The target is the sulfurtransferase complex subunit TusB from Acinetobacter.

Target sequence: MLISTLFLIQSDYSSASTKLVQLQPLLQCSDSVVLMGDAVLHAQHDALQHVERLYVLDTDAALLTPQLPTHIQVISYAQFADICLAHTRCMSIK

Starting nanobody (the binder), numbered sequentially along the chain: QVQLVESGGGLVQAGDSLRLSCAASGLTFDPLIMGWFRQAPGREREFVASIMNGETLYYGTDSVKGRFAISRDNAKNTMYLQMNSLKPEDTAVYYCAALVDVDEDEYWGYWGQGTQVTVSS

This is the structural model for those sequences.
């Protein structure tokens, strides 16, 4: 059975960079990442450049316009709930 | 182990009301997300409504907002979907689902087997 993990990056701004670096070697191609809150300000972080499914909630995306990279998908809460339940598990990175 | 069982579906006429129940076993804490999804034949699964952190309610499309109400009875470990003013386009299999904290900062998703709702004109 394939394990797909949705990583919820809920770290504050100052710690998020370290958490993303620590996360990078653990990411599998089936995994996805959601940046939340102030962590969205790391949207262009090098550790995320290989993440195929990178999401930001629409309520957080306002902080990044027009800086939002094109490979990031802005999602609604309804899409977020779908995405959470489409993965085997979710992991909160605080 | 978490198990979710839906009930309350059936055949009704347009304009009727129906209340779906989702009984949860093995769920000792509030899930991060607990909610309802539906899937009509040949269509993708659609988000209907959810309760986040046991408190915040979310509804999917404007077509269900105001007609459907999600609620939960913590004592009975049961979630409800009250569906009023039903329309034929509400015909679908309705699934309950929960995203549950199973370890520190780790959540797993669980789904019920679904209950059929059929609304005739």
């Amino acid at each position: 059975m394939l394990i797909s993990t949705l990583f919820l990056i809920q770290s504050d701004y100052s710690s998020a960079s370290t958490k993303l670096v620590q996360l990078q070697p653990l990411l599998q191609c089936s995994d996805s990442v959601v940046l939340m809150g102030d962590a969205v300000l790391h949207a262009q972080h090098d550790a995320l450049q290989h993440v195929e499914r990178l999401y930001v909630l629409d309520t957080d995306a306002a902080l990044l316009t027009p800086q939002l990279p094109t490979h990031i998908q802005v999602i609604s809460y309804a899409q977020f709930a779908d995405i959470c339940l489409a993965h085997t598990r979710c992991m909160s990175i605080k | 182990q978490v198990q979710l069982v839906e009930s309350g579906g059936g055949l009704v006429q347009a304009g009727d009301s129906l209340r779906l129940s989702c009984a949860a076993s093995g769920l000792t804490f509030d899930p991060l997300i607990m909610g309802w999804f539906r899937q009509a034949p040949g269509r993708e699964r659609e988000f209907v409504a959810s309760i986040m952190n046991g408190e915040t309610l979310y509804y999917g499309t404007d077509s269900v907002k105001g007609r459907f109400a999600i609620s939960r009875d913590n004592a009975k470990n049961t979630m409800y979907l009250q569906m009023n003013s039903l329309k034929p386009e509400d015909t679908a299999v309705y699934y309950c689902a929960a995203l549950v904290d199973v370890d520190e900062d780790e959540y797993w998703g669980y789904w019920g087997q679904g209950t059929q709702v059929t609304v005739s004109s």

Every structure and outcome here is a computational prediction, and none has been measured in a laboratory.

## Step 1: Leu99Ala

Leu99Ala, in the binder's CDR3, is predicted to impair binding severely. Leucine rests against the target's Cys84 and Cys90, whereas with alanine the binder cannot be placed reliably on the target. A methyl group probably leaves too much of this nonpolar space empty. The starting design remains the parent sequence.

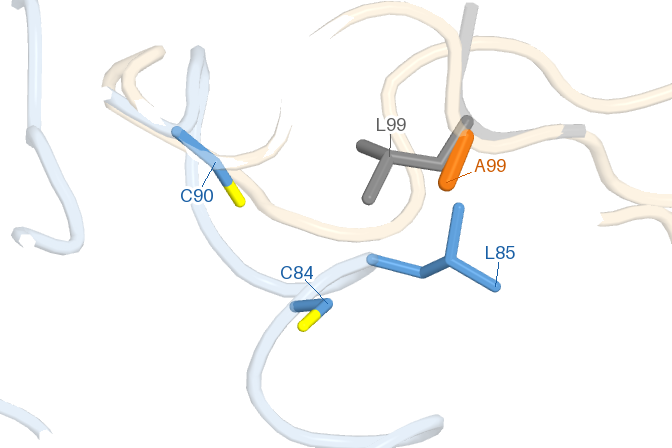
Leu99Ala laid onto the parent's pose, with the old side chain gray, the new one orange, and target residues Cys84, Leu85 and Cys90 blue. Dashes in these pictures mark polar contacts in a single prediction; the text goes by what most predictions agree on, which may be fewer bonds.

## Step 2: Asp105Leu

Asp105Leu, also in CDR3, scores below the parent sequence and is dropped. Aspartate lies against the target's Ser92, shares a backbone hydrogen bond with it, and forms a salt bridge with the target's Lys94. Leucine keeps the Ser92 contacts but cannot pair with the lysine. A hydrocarbon side chain seems poorly suited to these polar neighbors.

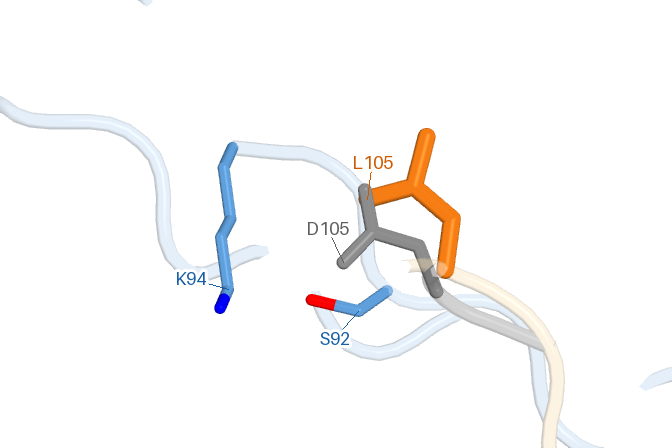
Asp105Leu beside target residues Ser92 and Lys94.

## Step 3: Leu32Trp/Glu55Asp/Asp105Asn

With Leu32Trp/Glu55Asp/Asp105Asn, predicted affinity rises. In CDR1, Leu32 has no consistent contact, but the larger tryptophan reaches the target's hydrophobic Leu8 and Phe80. Position 55, in CDR2, makes no lasting contact before or after. Asn105 keeps the interactions with the target's Ser92 and gives up the salt bridge to Lys94, which is therefore not indispensable.

The new tryptophan packing is a plausible source of the gain, though no substitution is tested alone. All three enter the parent sequence.

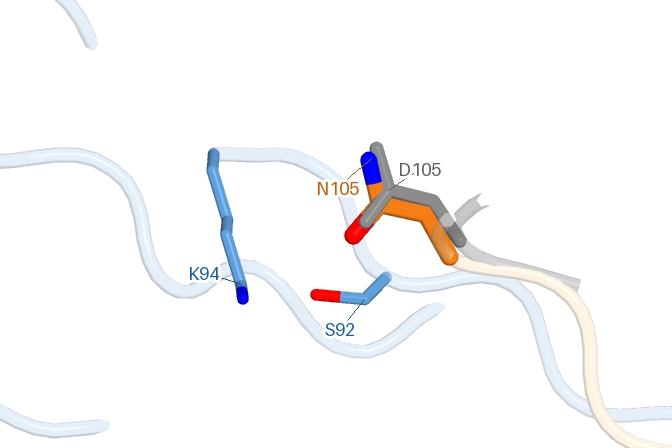
Asp105Asn with target residues Ser92 and Lys94.

## Step 4: Glu106Ile

Glu106Ile, in CDR3, underperforms the parent sequence by a wide margin in silico. Glutamate forms a salt bridge with the target's Arg89 and leans on Met91. Isoleucine has no charge to offer the arginine, and the variant yields no dependable complex. This suggests that the charge pair helps hold the loop in place, and Glu106 stays.

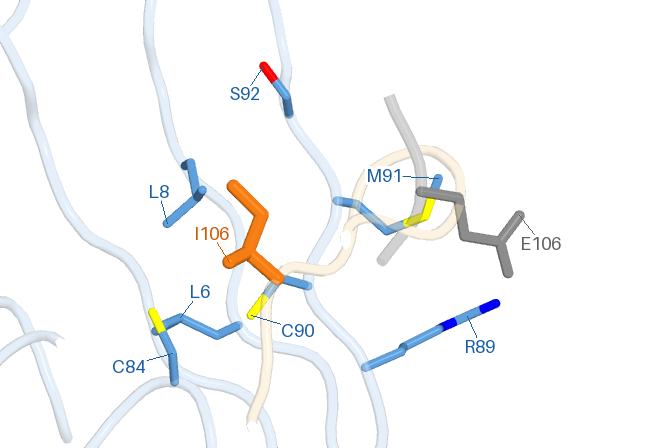
Glu106Ile laid onto the parent's pose, among target residues including Arg89, Cys90 and Met91.

## Step 5: Ile33Asn/Leu99Ile/Gly109Ala

Ile33Asn/Leu99Ile/Gly109Ala is predicted to impair binding. In CDR1, Ile33 touches the target's Ala81 and Cys84, while asparagine meets Leu85 instead. Ile99 keeps leucine's contacts with the target's Cys84 and Leu85 but loses Cys90. In CDR3, Gly109 only grazes the target's Leu85 and Thr88, whereas alanine sits against Thr88 and hydrogen bonds to it through the backbone.

Elsewhere, the binder's Trp32 gains the target's Cys84, its Met52 trades Tyr77 for Ala81, and its Ala97 loses Leu85. A polar amide in a hydrophobic patch, or altered branching at 99, may outweigh the new hydrogen bond, but the effects cannot be separated. None of the substitutions is kept.

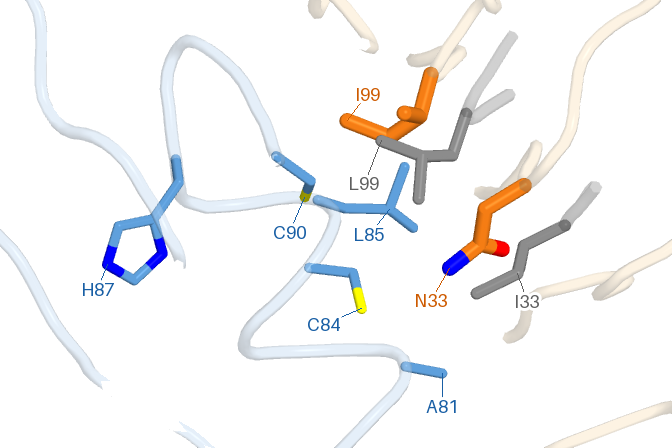
Leu99Ile and Ile33Asn with target residues Ala81, Cys84, Leu85, His87 and Cys90.

## Step 6: Tyr107Gln

Tyr107Gln, in CDR3, outperforms the parent sequence in silico and is carried forward. Tyrosine both lies against the target's Cys90 and hydrogen bonds to it backbone to backbone; glutamine keeps only the hydrogen bond. Meanwhile, the binder's Trp32 gains the target's Cys84 and Cys90, and its Ile33 gains Leu85, which the binder's Ala97 and Trp111 no longer touch. Removing the bulky ring may let CDR1 settle closer to the target.

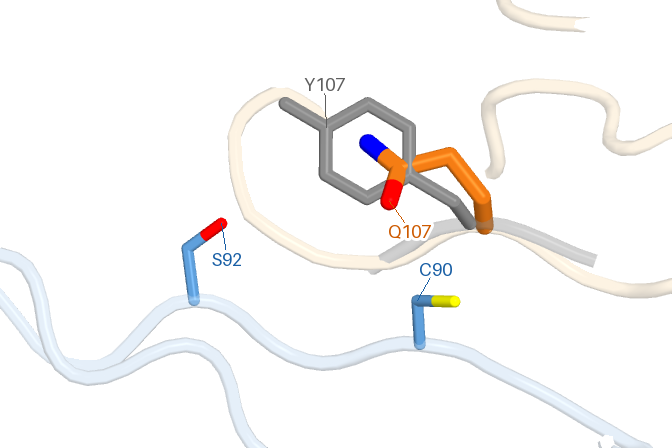
Tyr107Gln near target residues Cys90 and Ser92.

## Step 7: Gly109Thr

Gly109Thr is predicted to improve binding. In the current parent sequence, Gly109 already has a backbone hydrogen bond with the target's Thr88. Threonine preserves it, nestles against the target's Leu85, and adds a hydrogen bond to the backbone of His87.

With both a methyl and a hydroxyl, threonine seems well matched to a spot where a nonpolar side chain adjoins available backbone. The binder's Trp32 loses the target's Cys90 and its Leu99 loses Leu85, but the balance is favorable, and Thr109 joins the parent sequence.

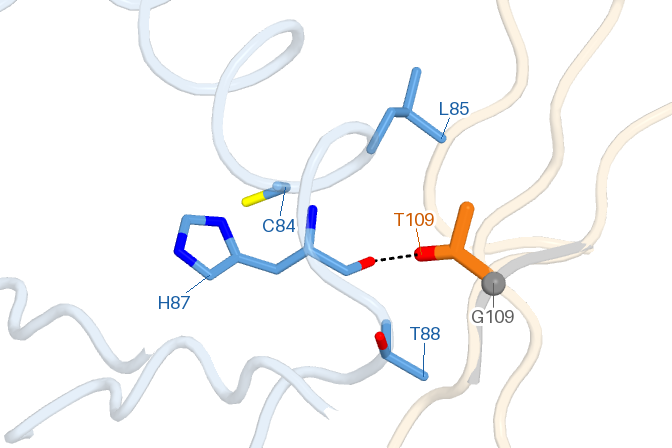
Gly109Thr with target residues Cys84, Leu85, His87 and Thr88.

## Step 8: Glu106Ile

Glu106Ile, now made in the updated parent sequence, scores far below it. The salt bridge to the target's Arg89 is glutamate's only steady contact here, and isoleucine again leaves the binder without a reliable placement. The gains at 107 and 109 apparently cannot compensate, so the substitution is discarded.

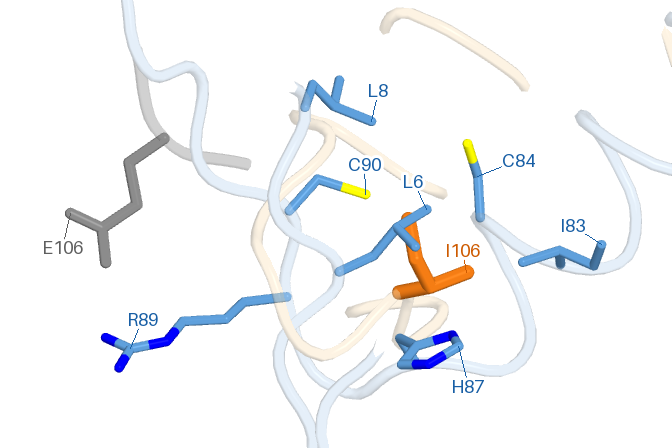
Glu106Ile laid onto the parent's pose, near target residues including His87, Arg89 and Cys90.

## Step 9: Glu106Trp

Predicted affinity falls sharply with Glu106Trp, and the parent sequence stands. The salt bridge to the target's Arg89 is removed, and no trustworthy complex emerges. An aromatic ring can in principle stack against arginine, but here it appears to be no replacement for a negative charge.

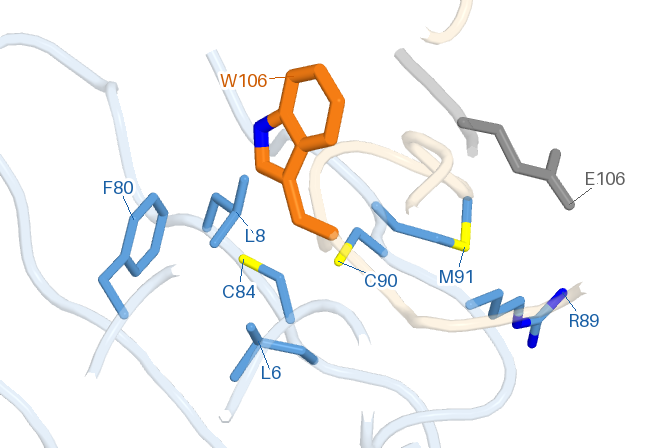
Glu106Trp laid onto the parent's pose, with target residues including Arg89, Cys90 and Met91.

## Step 10: Met52Gly

Met52Gly, in CDR2, underperforms heavily in silico. Methionine spreads its flexible, nonpolar side chain across Tyr77, Phe80 and Ala81 on the target's helix, while glycine makes no lasting contact. The likely cost is uncovering this hydrophobic patch, perhaps along with a looser loop. Met52 is retained.

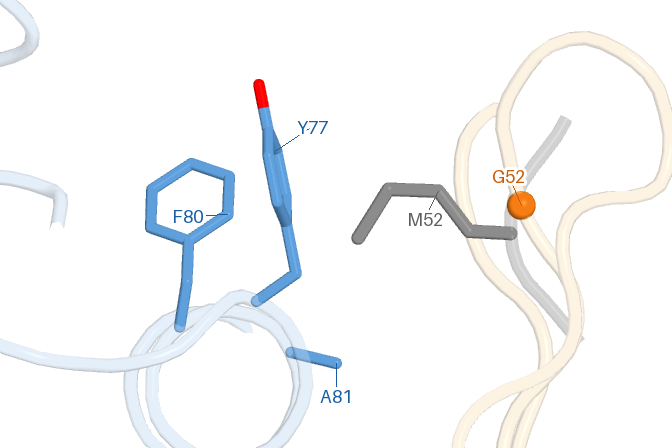
Met52Gly facing target residues Tyr77, Phe80 and Ala81.

## Step 11: Glu106Pro

Glu106Pro is predicted to impair binding greatly and is set aside. The binder again loses its salt bridge to the target's Arg89, and its position becomes uncertain. Proline may also distort the backbone between binder residues 105 and 107, which both hydrogen bond to the target. Still, isoleucine, tryptophan and proline differ widely in shape, so the missing charge is the simplest shared explanation.

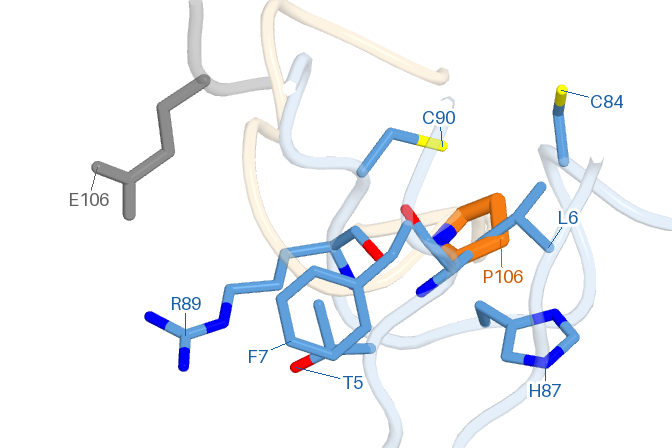
Glu106Pro laid onto the parent's pose, beside target residues including His87, Arg89 and Cys90.

## Step 12: Asp101Gln/Glu106Ile/Trp108Arg

The CDR3 combination Asp101Gln/Glu106Ile/Trp108Arg scores well below the parent sequence. Position 101 has no consistent contact in either form. Ile106 touches the target's Met91 but lacks the salt bridge to Arg89. Trp108 covers the target's Ile3, Thr88 and Arg89, whereas arginine merely brushes the last two. The binder's Thr109 also gains packing against the target's Thr88, and its Trp32 loses Cys84.

Replacing a broad ring with a positive charge beside the target's Arg89 looks unfavorable, but Glu106Ile alone already causes a large predicted loss, so the share due to Arg108 is unknown. Nothing is carried forward.

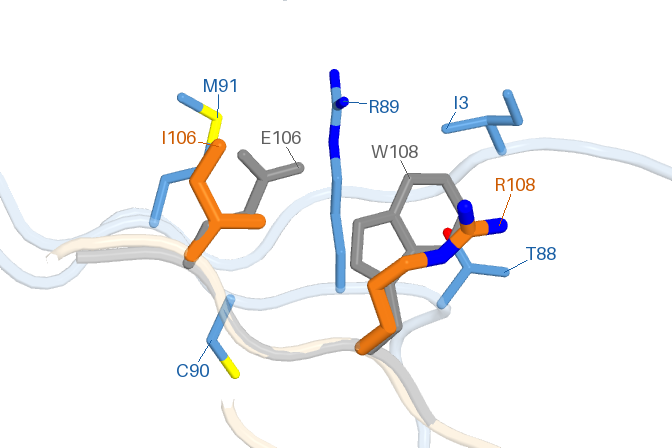
Trp108Arg and Glu106Ile with target residues Ile3, Thr88, Arg89, Cys90 and Met91.

## Step 13: Gly35Ile/Met52Leu/Glu104Tyr

With Gly35Ile/Met52Leu/Glu104Tyr, predicted affinity falls steeply. In the parent sequence, Gly35 of CDR1 just reaches the target's Leu85, Met52 covers the target's Tyr77, Phe80 and Ala81, and Glu104 of CDR3 skims the target's Lys94. The variant has no credible docked arrangement from which to read new contacts. Isoleucine may crowd the space glycine leaves, or branched leucine may fit less well than methionine, but the cause is unresolved. The parent sequence is unchanged.

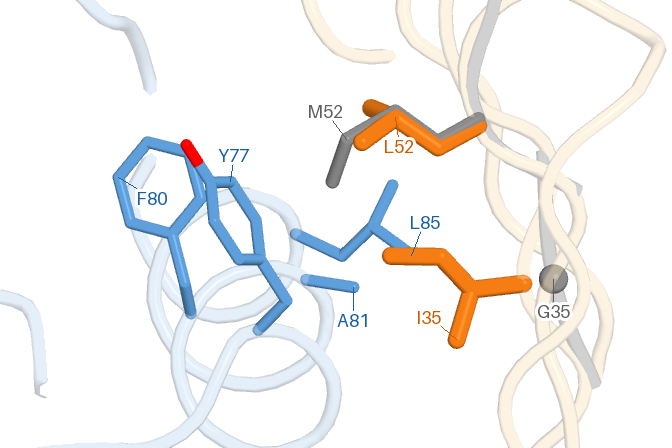
Met52Leu and Gly35Ile laid onto the parent's pose, with target residues Tyr77, Phe80, Ala81 and Leu85.

## Step 14: Ser50Ile/Leu99Gln/Asn105Ile

Ser50Ile/Leu99Gln/Asn105Ile greatly underperforms in silico and is not adopted. Before the change, Ser50 of CDR2 lightly touches the target's Ala81, Leu99 rests on the target's Cys90, and Asn105 contacts and hydrogen bonds to the target's Ser92. Afterward, the binder cannot be positioned with confidence. A polar residue at 99 and a hydrophobic one at 105 both run against the chemistry suggested earlier, though added bulk at 50 could matter as well.

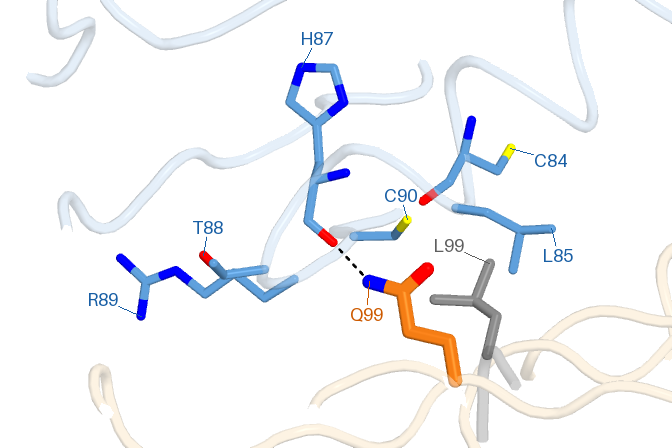
Leu99Gln among target residues including Cys84, Leu85 and Cys90.

## Step 15: Asn105Tyr

Asn105Tyr scores below the parent sequence, so asparagine stays. The backbone hydrogen bond with the target's Ser92 survives, but the side chain leaves Ser92 and lies against the target's Lys94. Together with the leucine result, this suggests that a compact polar residue fits here better than a larger, more hydrophobic one.

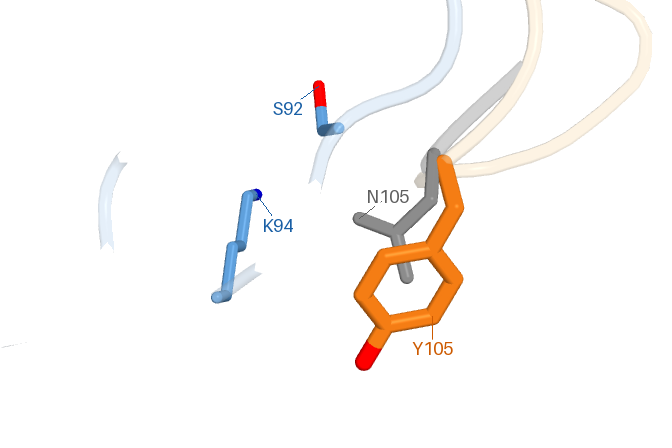
Asn105Tyr beside target residues Ser92 and Lys94.

## Step 16: Gln107Ala

Gln107Ala leaves predicted affinity essentially unchanged, and the parent sequence keeps glutamine. Both residues make the same backbone hydrogen bond with the target's Cys90. The amide thus seems to contribute little, which supports the idea that the gain in step 6 comes from removing tyrosine's ring.

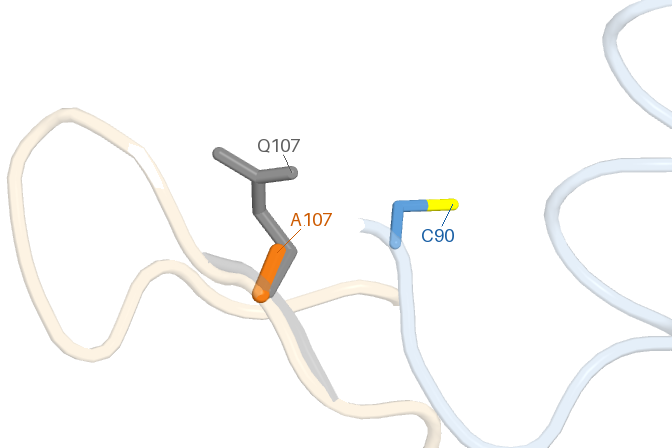
Gln107Ala next to target residue Cys90.

## The resulting design

The best design overall is the one from step 7, carrying Leu32Trp/Glu55Asp/Asp105Asn/Tyr107Gln/Gly109Thr. It scores far above the starting nanobody, and its interface is predicted with confidence.

Final sequence: QVQLVESGGGLVQAGDSLRLSCAASGLTFDPWIMGWFRQAPGREREFVASIMNGDTLYYGTDSVKGRFAISRDNAKNTMYLQMNSLKPEDTAVYYCAALVDVDENEQWTYWGQGTQVTVSS

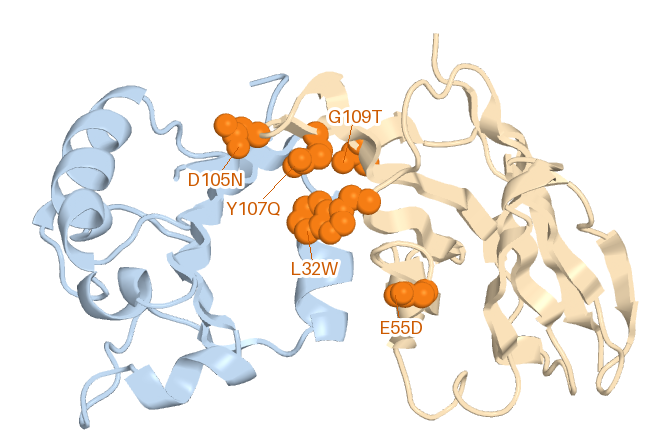
The whole final complex, with the target pale blue, the binder pale orange, and side chains that differ from the start as orange spheres.

## What the target wants

The predictions favor nonpolar cover over the target's helical face from Tyr77 to Leu85. The binder's Trp32, Ile33 and Met52 supply much of it, with Trp32 also reaching the target's Leu8, and the binder's Phe37, Phe47 and Tyr58 complete the surface. Beside the target's Cys90, they favor leucine at binder position 99.

Along the target's stretch from His87 to Ser92, they favor a CDR3 that makes backbone hydrogen bonds through positions 105, 107 and 109. Position 105 does best with a compact polar residue, 107 accepts glutamine or alanine, and 109 benefits from threonine. Glu106 supplies the negative partner for the target's Arg89. Trp108 provides broad packing over the target's Ile3, Thr88 and Arg89, although its role is never isolated.

The predictions argue most strongly against removing the charge at binder position 106 or cutting back the side chains at 52 and 99, and also against leucine or tyrosine at 105 and tyrosine's bulk at 107.